An arginine juts from a loop of this small bacterial protein, a DUF3253 domain-containing protein. Around it lies a site built from helices and loops, rich in charged side chains, with a hydrophobic patch to one side. The binder is an antibody Fv.

Target: MSDAAIREAILAAAVARGADKSLCPSEVARALAPEDWRPLMGRVRREAIALAREGRIEVLRKGRPVDPGAEIRGVIRLRIRP

Starting design: VH: QVQLQQSGADLVRPGASVKLSCTASGFSIRLYLMHWVKQRPEQGLEWIGRIDLILGSVKYAPKFQDKATLTADTSSNTAYLQLSSLTSEDTAVYYCGRADPLDSWGQGTTLTVSS VL: DIVMTQSQKLMSTSVGDRVSITCKASQIVNKKVAWYQQKPGQSPKPLIYLASLRHTGVPDRFTGSGSGTDFTLTINNVQSDDLADYFCLQYNSFPFTFGAGTKLELK

Folding the sequences together gives this model.
């Protein structure tokens, strides 16, 4: 599983969800490895934060976008940036 | 290795059109926002626009709205800048770049518009 | 359009000095500011993004700071290789706009 494949999966899931809603990173991990998704969670999180730093998506905490350059702790959700 | 290879220097007459190219290696232009920037000594760096191939949108700076057209060909992994109705004001170096903000730049293409 | 003002066009310095290059936005741009280094005949080289994050390969003597409208690129322990033009960019609002640049030269 390459980082490019993870990145593409994040973008595909975020686009499919639309700009009005958000998704959990586990939805991406489960789509990539349905039977063994938990080991991917760290990589999905890292690639999602990289995409947010590149302006492609938003990282959300408790329903609000957070600064992707800051340290992000806890549960996050993802949303395509229109 | 991420690289943006731009087309070579071009000398064109006023009134013509030109299409500049930017071929990417090490990444897919479909997955990254692609930009074009104009540079002249006295006017500095000017952002021309950005193309988003996932969302299908193109954004232009207002001064380039009627001058520039951004397109891309994912099969050749190449972004294009078309400039129309060329004048001496279009003589410049043109850069392509990827991502917000630009994290990789092409080497630049020198365009000279001269009669 | 948001104007990015680099009030100093030319700064003279010595190797080993600390210099600060400023950039002021005409409207709030949050942390969506980047800094680029450019040497004659070369394309711009990315230094800083999101006001304070260094791009890969950029030495830690380059630091970015600021939020809102006032931004600073600080170069500690200036090296002769750091002599270049430095540009800020705001990428918060369309159209994206560059500062006019600050040239750093030796005394």
């Amino acid at each position: 599983m390459s980082d490019a494949a993870i990145r593409e999966a994040i973008l595909a899931a975020a686009v499919a969800r639309g700009a009005d809603k958000s998704l959990c990173p586990s939805e991406v991990a489960r789509a990539l490895a349905p039977e063994d998704w938990r080991p991917l969670m760290g990589r999905v999180r890292r690639e999602a934060i990289a995409l947010a730093r590149e302006g492609r998506i938003e990282v959300l905490r408790k329903g609000r976008p957070v600064d992707p350059g800051a340290e992000i702790r806890g549960v996050i959700r993802l949303r395509i940036r229109p | 290795q991420v690289q943006l290879q731009q087309s070579g220097a071009d000398l064109v007459r006023p009134g013509a059109s030109v299409k500049l190219s930017c071929t990417a290696s090490g990444f897919s232009i479909r997955l990254y926002l692609m930009h074009w920037v104009k540079q002249r000594p006295e006017q500095g760096l000017e952002w021309i626009g950005r193309i988003d191939l996932i969302l299908g949108s193109v954004k232009y700076a207002p001064k380039f709205q009627d001058k520039a057209t951004l397109t891309a060909d994912t099969s050749s992994n190449t972004a294009y800048l078309q400039l129309s109705s060329l004048t001496s004001e279009d003589t410049a170096v043109y850069y392509c770049g990827r991502a917000d903000p630009l994290d990789s730049w092409g080497q630049g293409t020198t365009l000279t518009v001269s009669s | 359009d948001i104007v990015m003002t680099q009030s100093q066009k030319l700064m003279s310095t010595s190797v080993g000095d600390r210099v600060s290059i400023t950039c002021k936005a005409s409207q709030i741009v949050n942390k969506k500011v980047a800094w680029y280094q450019q040497k004659p005949g070369q394309s711009p080289k990315p230094l800083i993004y999101l006001a304070s994050l260094r791009h890969t390969g950029v030495p830690d003597r380059f630091t970015g700071s600021g939020s809102g409208t006032d931004f600073t690129l600080t170069i500690n322990n200036v090296q002769s290789d750091d002599l270049a033009d430095y540009f800020c960019l705001q990428y918060n609002s369309f159209p994206f706009t560059f500062g006019a640049g600050t040239k750093l030269e030796l005394k």

All structures and outcomes here are computed, with no assay behind them. H: and L: mark the antibody's heavy and light chains, each numbered sequentially, and unprefixed residues belong to the target.

That arginine is R56, which starts out salt-bridged to H:D52 and resting against H:L33. Each candidate is compared with the parent sequence, the best design up to that point.

## Candidate 1

Does H:D100->M / L:L53->F improve binding? Prediction: no, it makes binding much worse.

In the parent, H:D100 in CDR-H3 shares a backbone hydrogen bond with E54, and L:L53 in CDR-L2 leans on R53. With two bulkier side chains, no reliable complex emerges. Crowding is plausible, but neither swap can be singled out.

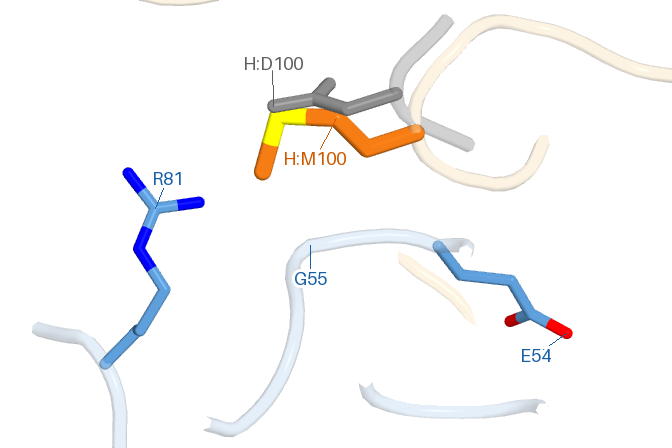
H:D100->M near E54, G55 and R81, with the old side chain gray, the new one orange and target residues blue. Throughout, dashed lines are the polar contacts of just the one model drawn; only those that persist from model to model count as bonds in the text.

## Candidate 2

Does H:D100->S / L:K32->R bind more tightly than the parent? Prediction: yes, more tightly.

H:S100 gives up the backbone bond and only grazes R53 and E54, while H:L31 gains a backbone hydrogen bond to R7. L:R32, like the lysine before it, sits near the positive R81. Removing an acid beside E54 without adding bulk may help, though the swaps are not tested apart. Both carry forward.

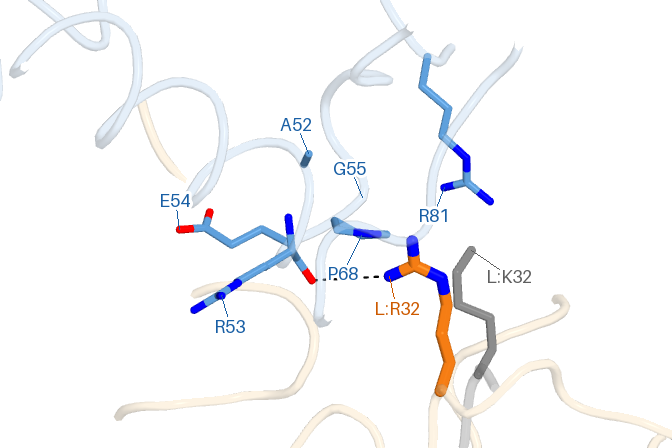
L:K32->R beside R53, E54, P68 and R81.

## Candidate 3

Is binding preserved with H:Y32->F / L:L53->D? Prediction: no, it's sharply reduced.

H:Y32 in CDR-H1 had lain against R7, and L:L53 against R53; now the placement of the antibody is uncertain. An aspartate looks a natural partner for arginine, but it removes the leucine's nonpolar surface. The lost tyrosine hydroxyl could also be responsible.

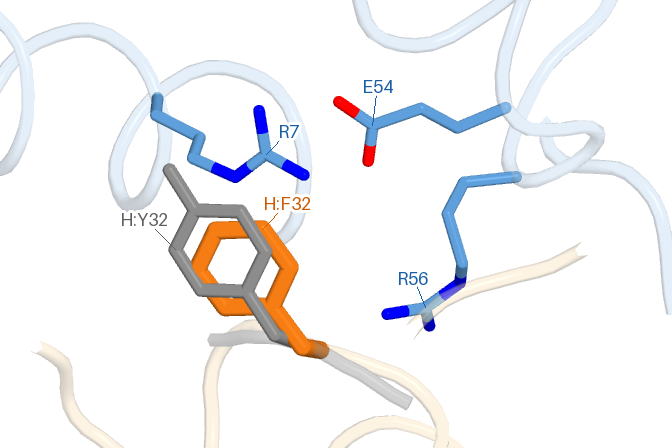
H:Y32->F with R7, E54 and R56.

## Candidate 4

Does H:R30->E / H:Y32->N improve binding? Prediction: no, it makes binding far worse.

The parent's H:R30 forms a salt bridge with E8, so glutamate here would face its own charge. Asparagine also removes the ring that covered R7. Either could explain why no dependable binding geometry is found.

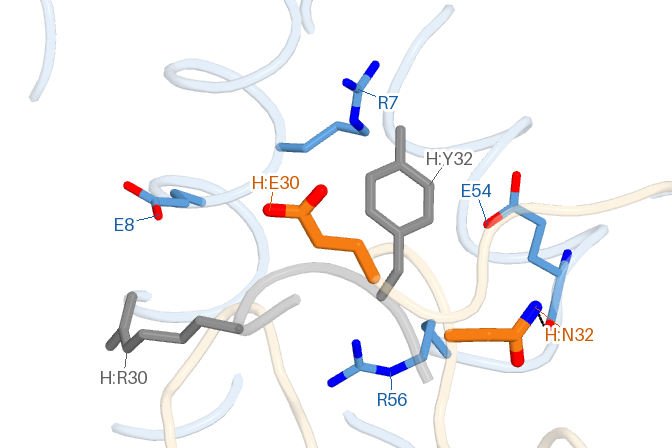
H:R30->E / H:Y32->N near R7, E8, E54 and R56.

## Candidate 5

Does H:L33->Y / L:L50->Q bind more tightly than the parent? Prediction: no, much less tightly.

H:Y33 keeps the leucine's contact with R56, adds G55 and hydrogen-bonds to the R81 backbone. But L:Q50 leaves R53 and merely brushes D67 and P68. H:L31 also loses its bond to R7, and H:D103 comes close to the like-charged E54. The tyrosine's gains apparently cannot cover these costs.

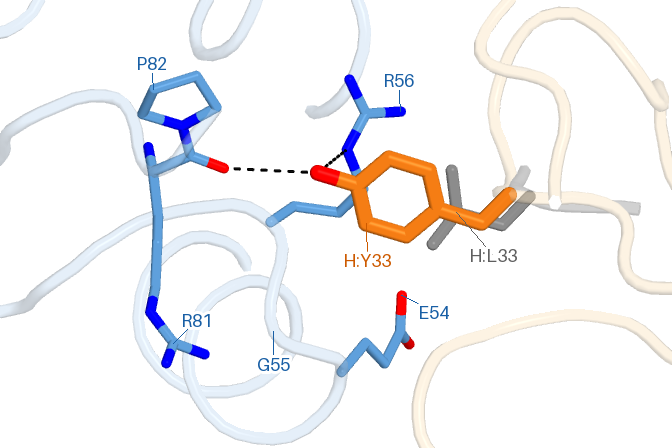
H:L33->Y among G55, R56, R81 and P82.

## Candidate 6

Is binding preserved with H:L31->I / H:I54->V? Prediction: no, it's reduced.

H:I31 still bonds to R7 and touches E8, but loses the leucine's contact with A4 and its backbone bond to R56. In CDR-H2, H:V54 settles against L11, where isoleucine had only skimmed L11, V15 and R56. Side-chain shape seems to matter even among similar hydrophobic residues.

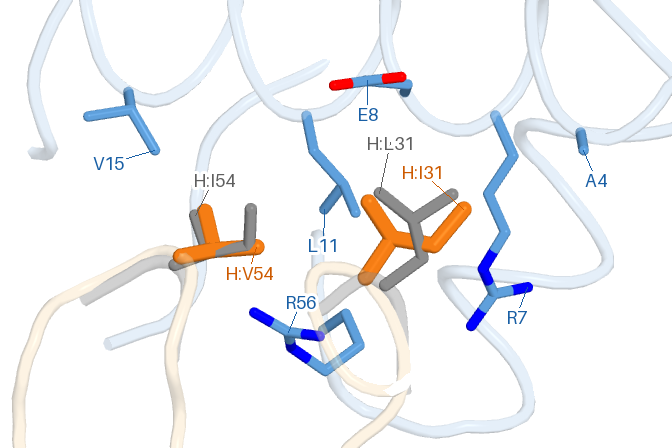
H:L31->I / H:I54->V along A4, R7, E8, L11, V15 and R56.

## Candidate 7

Does H:L31->K / L:R32->Y improve binding? Prediction: no, it makes binding much worse.

Lysine puts a charge where leucine nestled against A4 and E8, close to the positive R7. Tyrosine removes a like-charge pairing with R81 but adds a rigid ring. No trustworthy complex results, so the cause stays open.

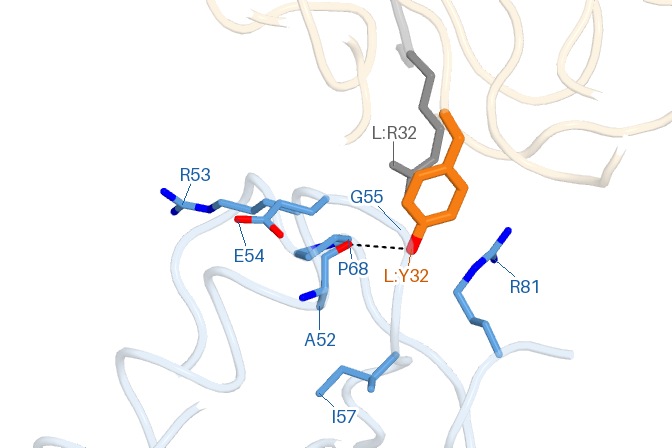
L:R32->Y near R53, E54, P68 and R81.

## Candidate 8

Does H:I29->V / L:Y91->V bind more tightly than the parent? Prediction: yes, more tightly.

Neither position touches the target consistently, before or after. The visible gain is a hydrogen bond from L:R32 to the A52 backbone, so any benefit is probably indirect, perhaps through how the loops settle. Both swaps enter the parent.

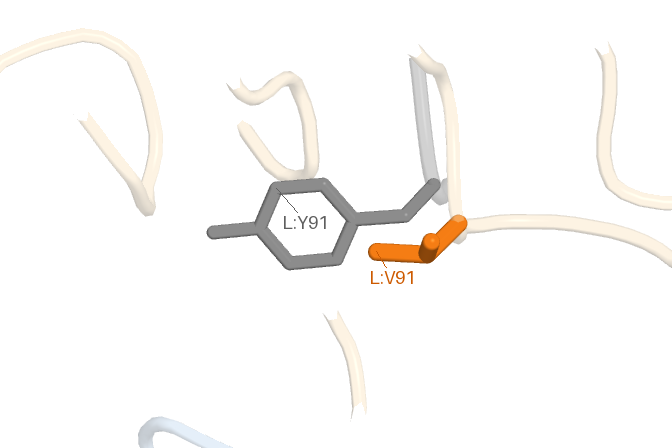
L:Y91->V, with no target residue close enough to draw.

## Candidate 9

Is binding preserved with H:S28->T / H:P101->Q / L:V91->Y? Prediction: preserved and improved.

None of the outgoing residues has a lasting target contact, and neither does H:T28. H:Q101, however, lies against E54, and the restored L:Y91 now hydrogen-bonds to the R53 backbone. H:I54 reaches V15 and L:N92 gains a backbone bond to R81, while the bonds from H:L31 to R56 and from L:R32 to A52 and R53 disappear.

The same tyrosine made no steady contact earlier, which suggests its role depends on its neighbours. All three swaps carry forward.

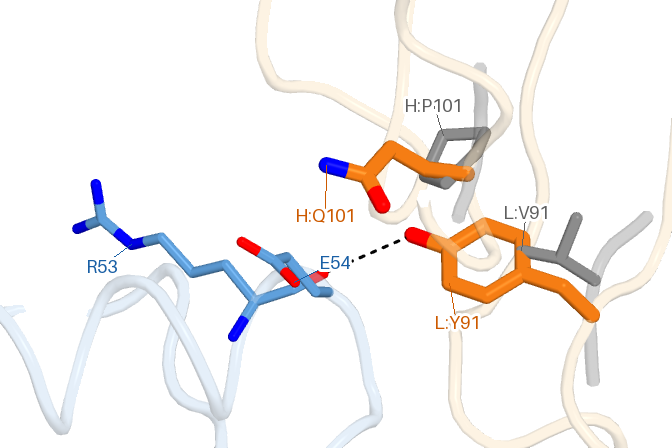
L:V91->Y / H:P101->Q beside R53 and E54.

## Candidate 10

Does H:R30->F / H:I54->R / L:L50->I improve binding? Prediction: no, it makes binding far worse.

H:F30 forfeits the salt bridge to E8. H:R54 makes one instead and touches L11 and A12, but leaves V15, while H:L55 loses P82. L:I50 slides from R53 and P68 to P68 and G69, with L:Y49 taking up R53. Relocating the salt bridge seems not to compensate for the disturbed hydrophobic contacts.

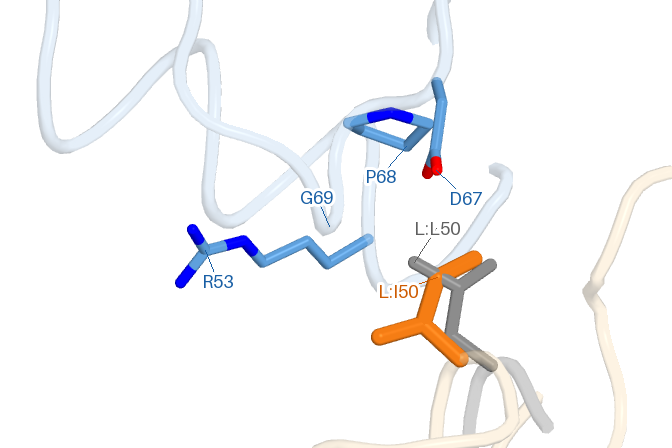
L:L50->I near R53, D67, P68 and G69.

## Candidate 11

Does H:I54->F / H:Q101->A bind more tightly than the parent? Prediction: no, less tightly.

H:F54 retains L11 and V15 and spreads onto E8 and A12. H:A101, though, hardly reaches E54, and the acidic H:D103 again approaches that glutamate. The trouble may lie around E54, but the larger ring is not cleared.

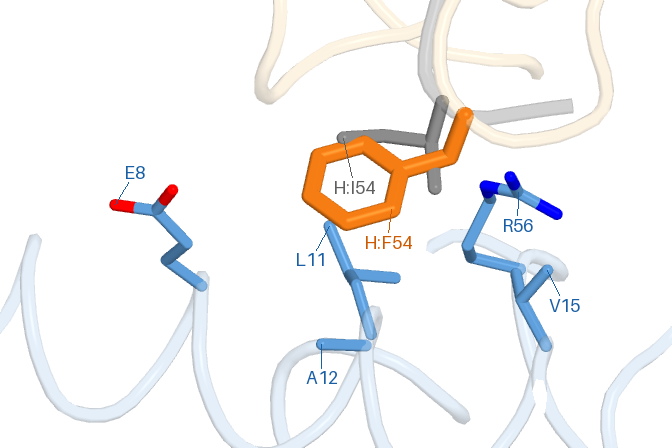
H:I54->F against E8, L11, A12 and V15.

## Candidate 12

Is binding preserved with H:L33->A / L:N92->Y? Prediction: no, it's reduced.

L:Y92 keeps the backbone bond to R81, which needs no particular side chain. H:A33 has little of the leucine's contact with R56, and both H:I54 and H:L55 let go of V15. New contacts from H:L31 and H:Y32 appear insufficient to replace that packing.

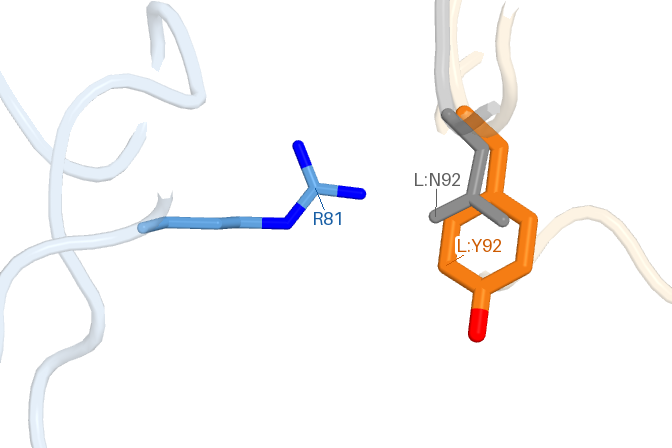
L:N92->Y next to R81.

## Candidate 13

Does H:Y32->K / L:L53->W improve binding? Prediction: no, it makes binding much worse.

The antibody shifts on the target. H:K32 still touches R7 and adds E54, while L:W53 moves from R53 to D67. H:R30 loses its salt bridge to E8, H:L31 loses A4 and its bond to R7, and H:R50 ends up near the like-charged R56. The new seating apparently sacrifices CDR-H1's hold on the first helix.

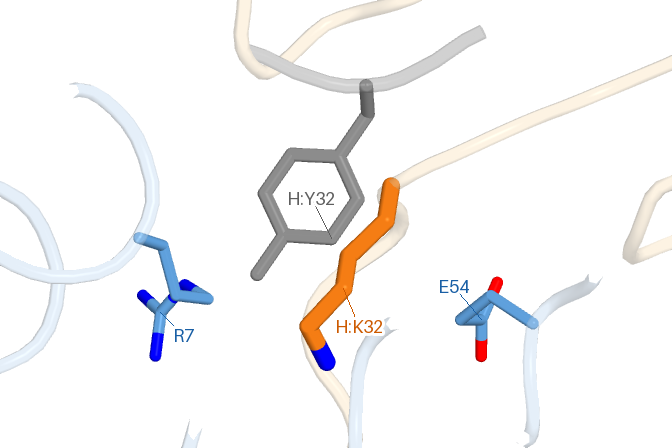
H:Y32->K with R7 and E54.

## Candidate 14

Does L:K31->Y / L:Y91->E / L:F94->D bind more tightly than the parent? Prediction: no, less tightly.

L:Y31 lies against D67 and P68 but cannot make the lysine's salt bridge to D67. L:E91 drops the bond to R53 and scarcely meets R81, and L:D94 loses a faint contact with P82. Neither new acid finds a salt bridge, so the lost polar links are the likely cost.

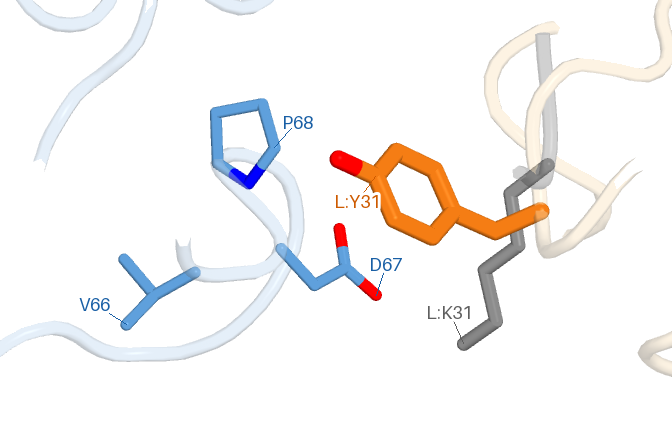
L:K31->Y by V66, D67 and P68.

## Candidate 15

Is binding preserved with H:S100->N / H:Q101->K / L:K31->Y? Prediction: no, it's reduced.

H:N100 trades a glancing contact with E54 for a hydrogen bond to the G55 backbone. H:K101 touches E54 as glutamine did, without forming a salt bridge. L:Y31 bonds to the V66 backbone and covers D67 and P68, but the D67 salt bridge is gone again. That loss, shared with the previous candidate, is a reasonable suspect.

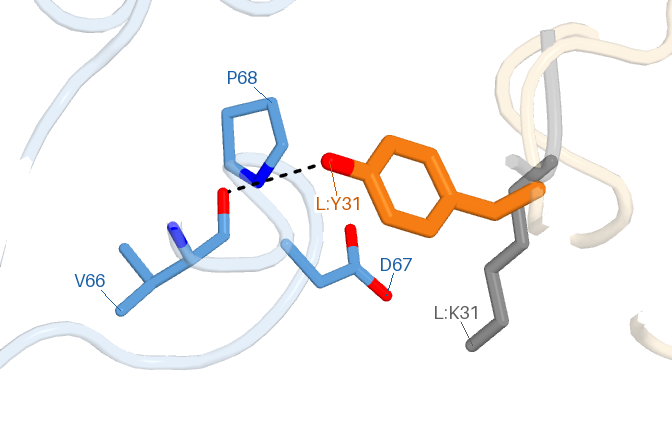
L:K31->Y alongside V66, D67 and P68.

## What this target wants

The best design is candidate 9, predicted to bind far better than the start, with a confidently modelled interface. It carries H:S28->T / H:I29->V / H:D100->S / H:P101->Q / L:K32->R.

Final design: VH: QVQLQQSGADLVRPGASVKLSCTASGFTVRLYLMHWVKQRPEQGLEWIGRIDLILGSVKYAPKFQDKATLTADTSSNTAYLQLSSLTSEDTAVYYCGRASQLDSWGQGTTLTVSS VL: DIVMTQSQKLMSTSVGDRVSITCKASQIVNKRVAWYQQKPGQSPKPLIYLASLRHTGVPDRFTGSGSGTDFTLTINNVQSDDLADYFCLQYNSFPFTFGAGTKLELK

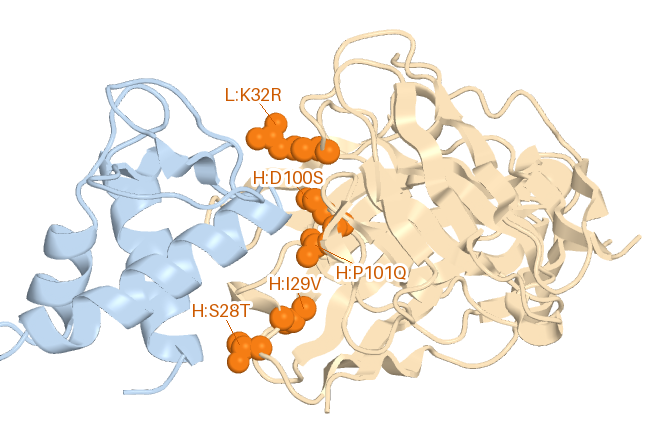
The whole final complex, with the target pale blue, the binder pale orange and side chains that differ from the start as orange spheres.

Swaps always come in groups, so preferences at single positions are inferences. The predictions favor keeping three salt bridges: H:R30 to E8, L:K31 to D67, and H:D52 to R56, though H:D52 is never varied.

Around these they favor medium-sized aliphatic side chains: H:L31 on A4 and E8, H:L33 on R56, H:I54 and H:L55 across L11, V15 and P82, and L:L50 and L:L53 on R53. The target's arginines offer surfaces to pack against as well as charges, as H:Y32 on R7 also shows.

Near E54, the favored CDR-H3 is neutral and polar, with a small serine at H:100 and glutamine at H:101. L:Y91 and L:N92 supply hydrogen bonds to R53 and R81, and L:R32 is tolerated beside R81 despite the shared charge.

The modelled outcomes argue against breaking the salt bridges or replacing H:Y32, L:L50 or L:L53, since every candidate that changes one of those three is predicted to bind far worse. They also caution against adding a charge or a large ring just because a partner lies nearby: new contacts often come at the expense of existing ones.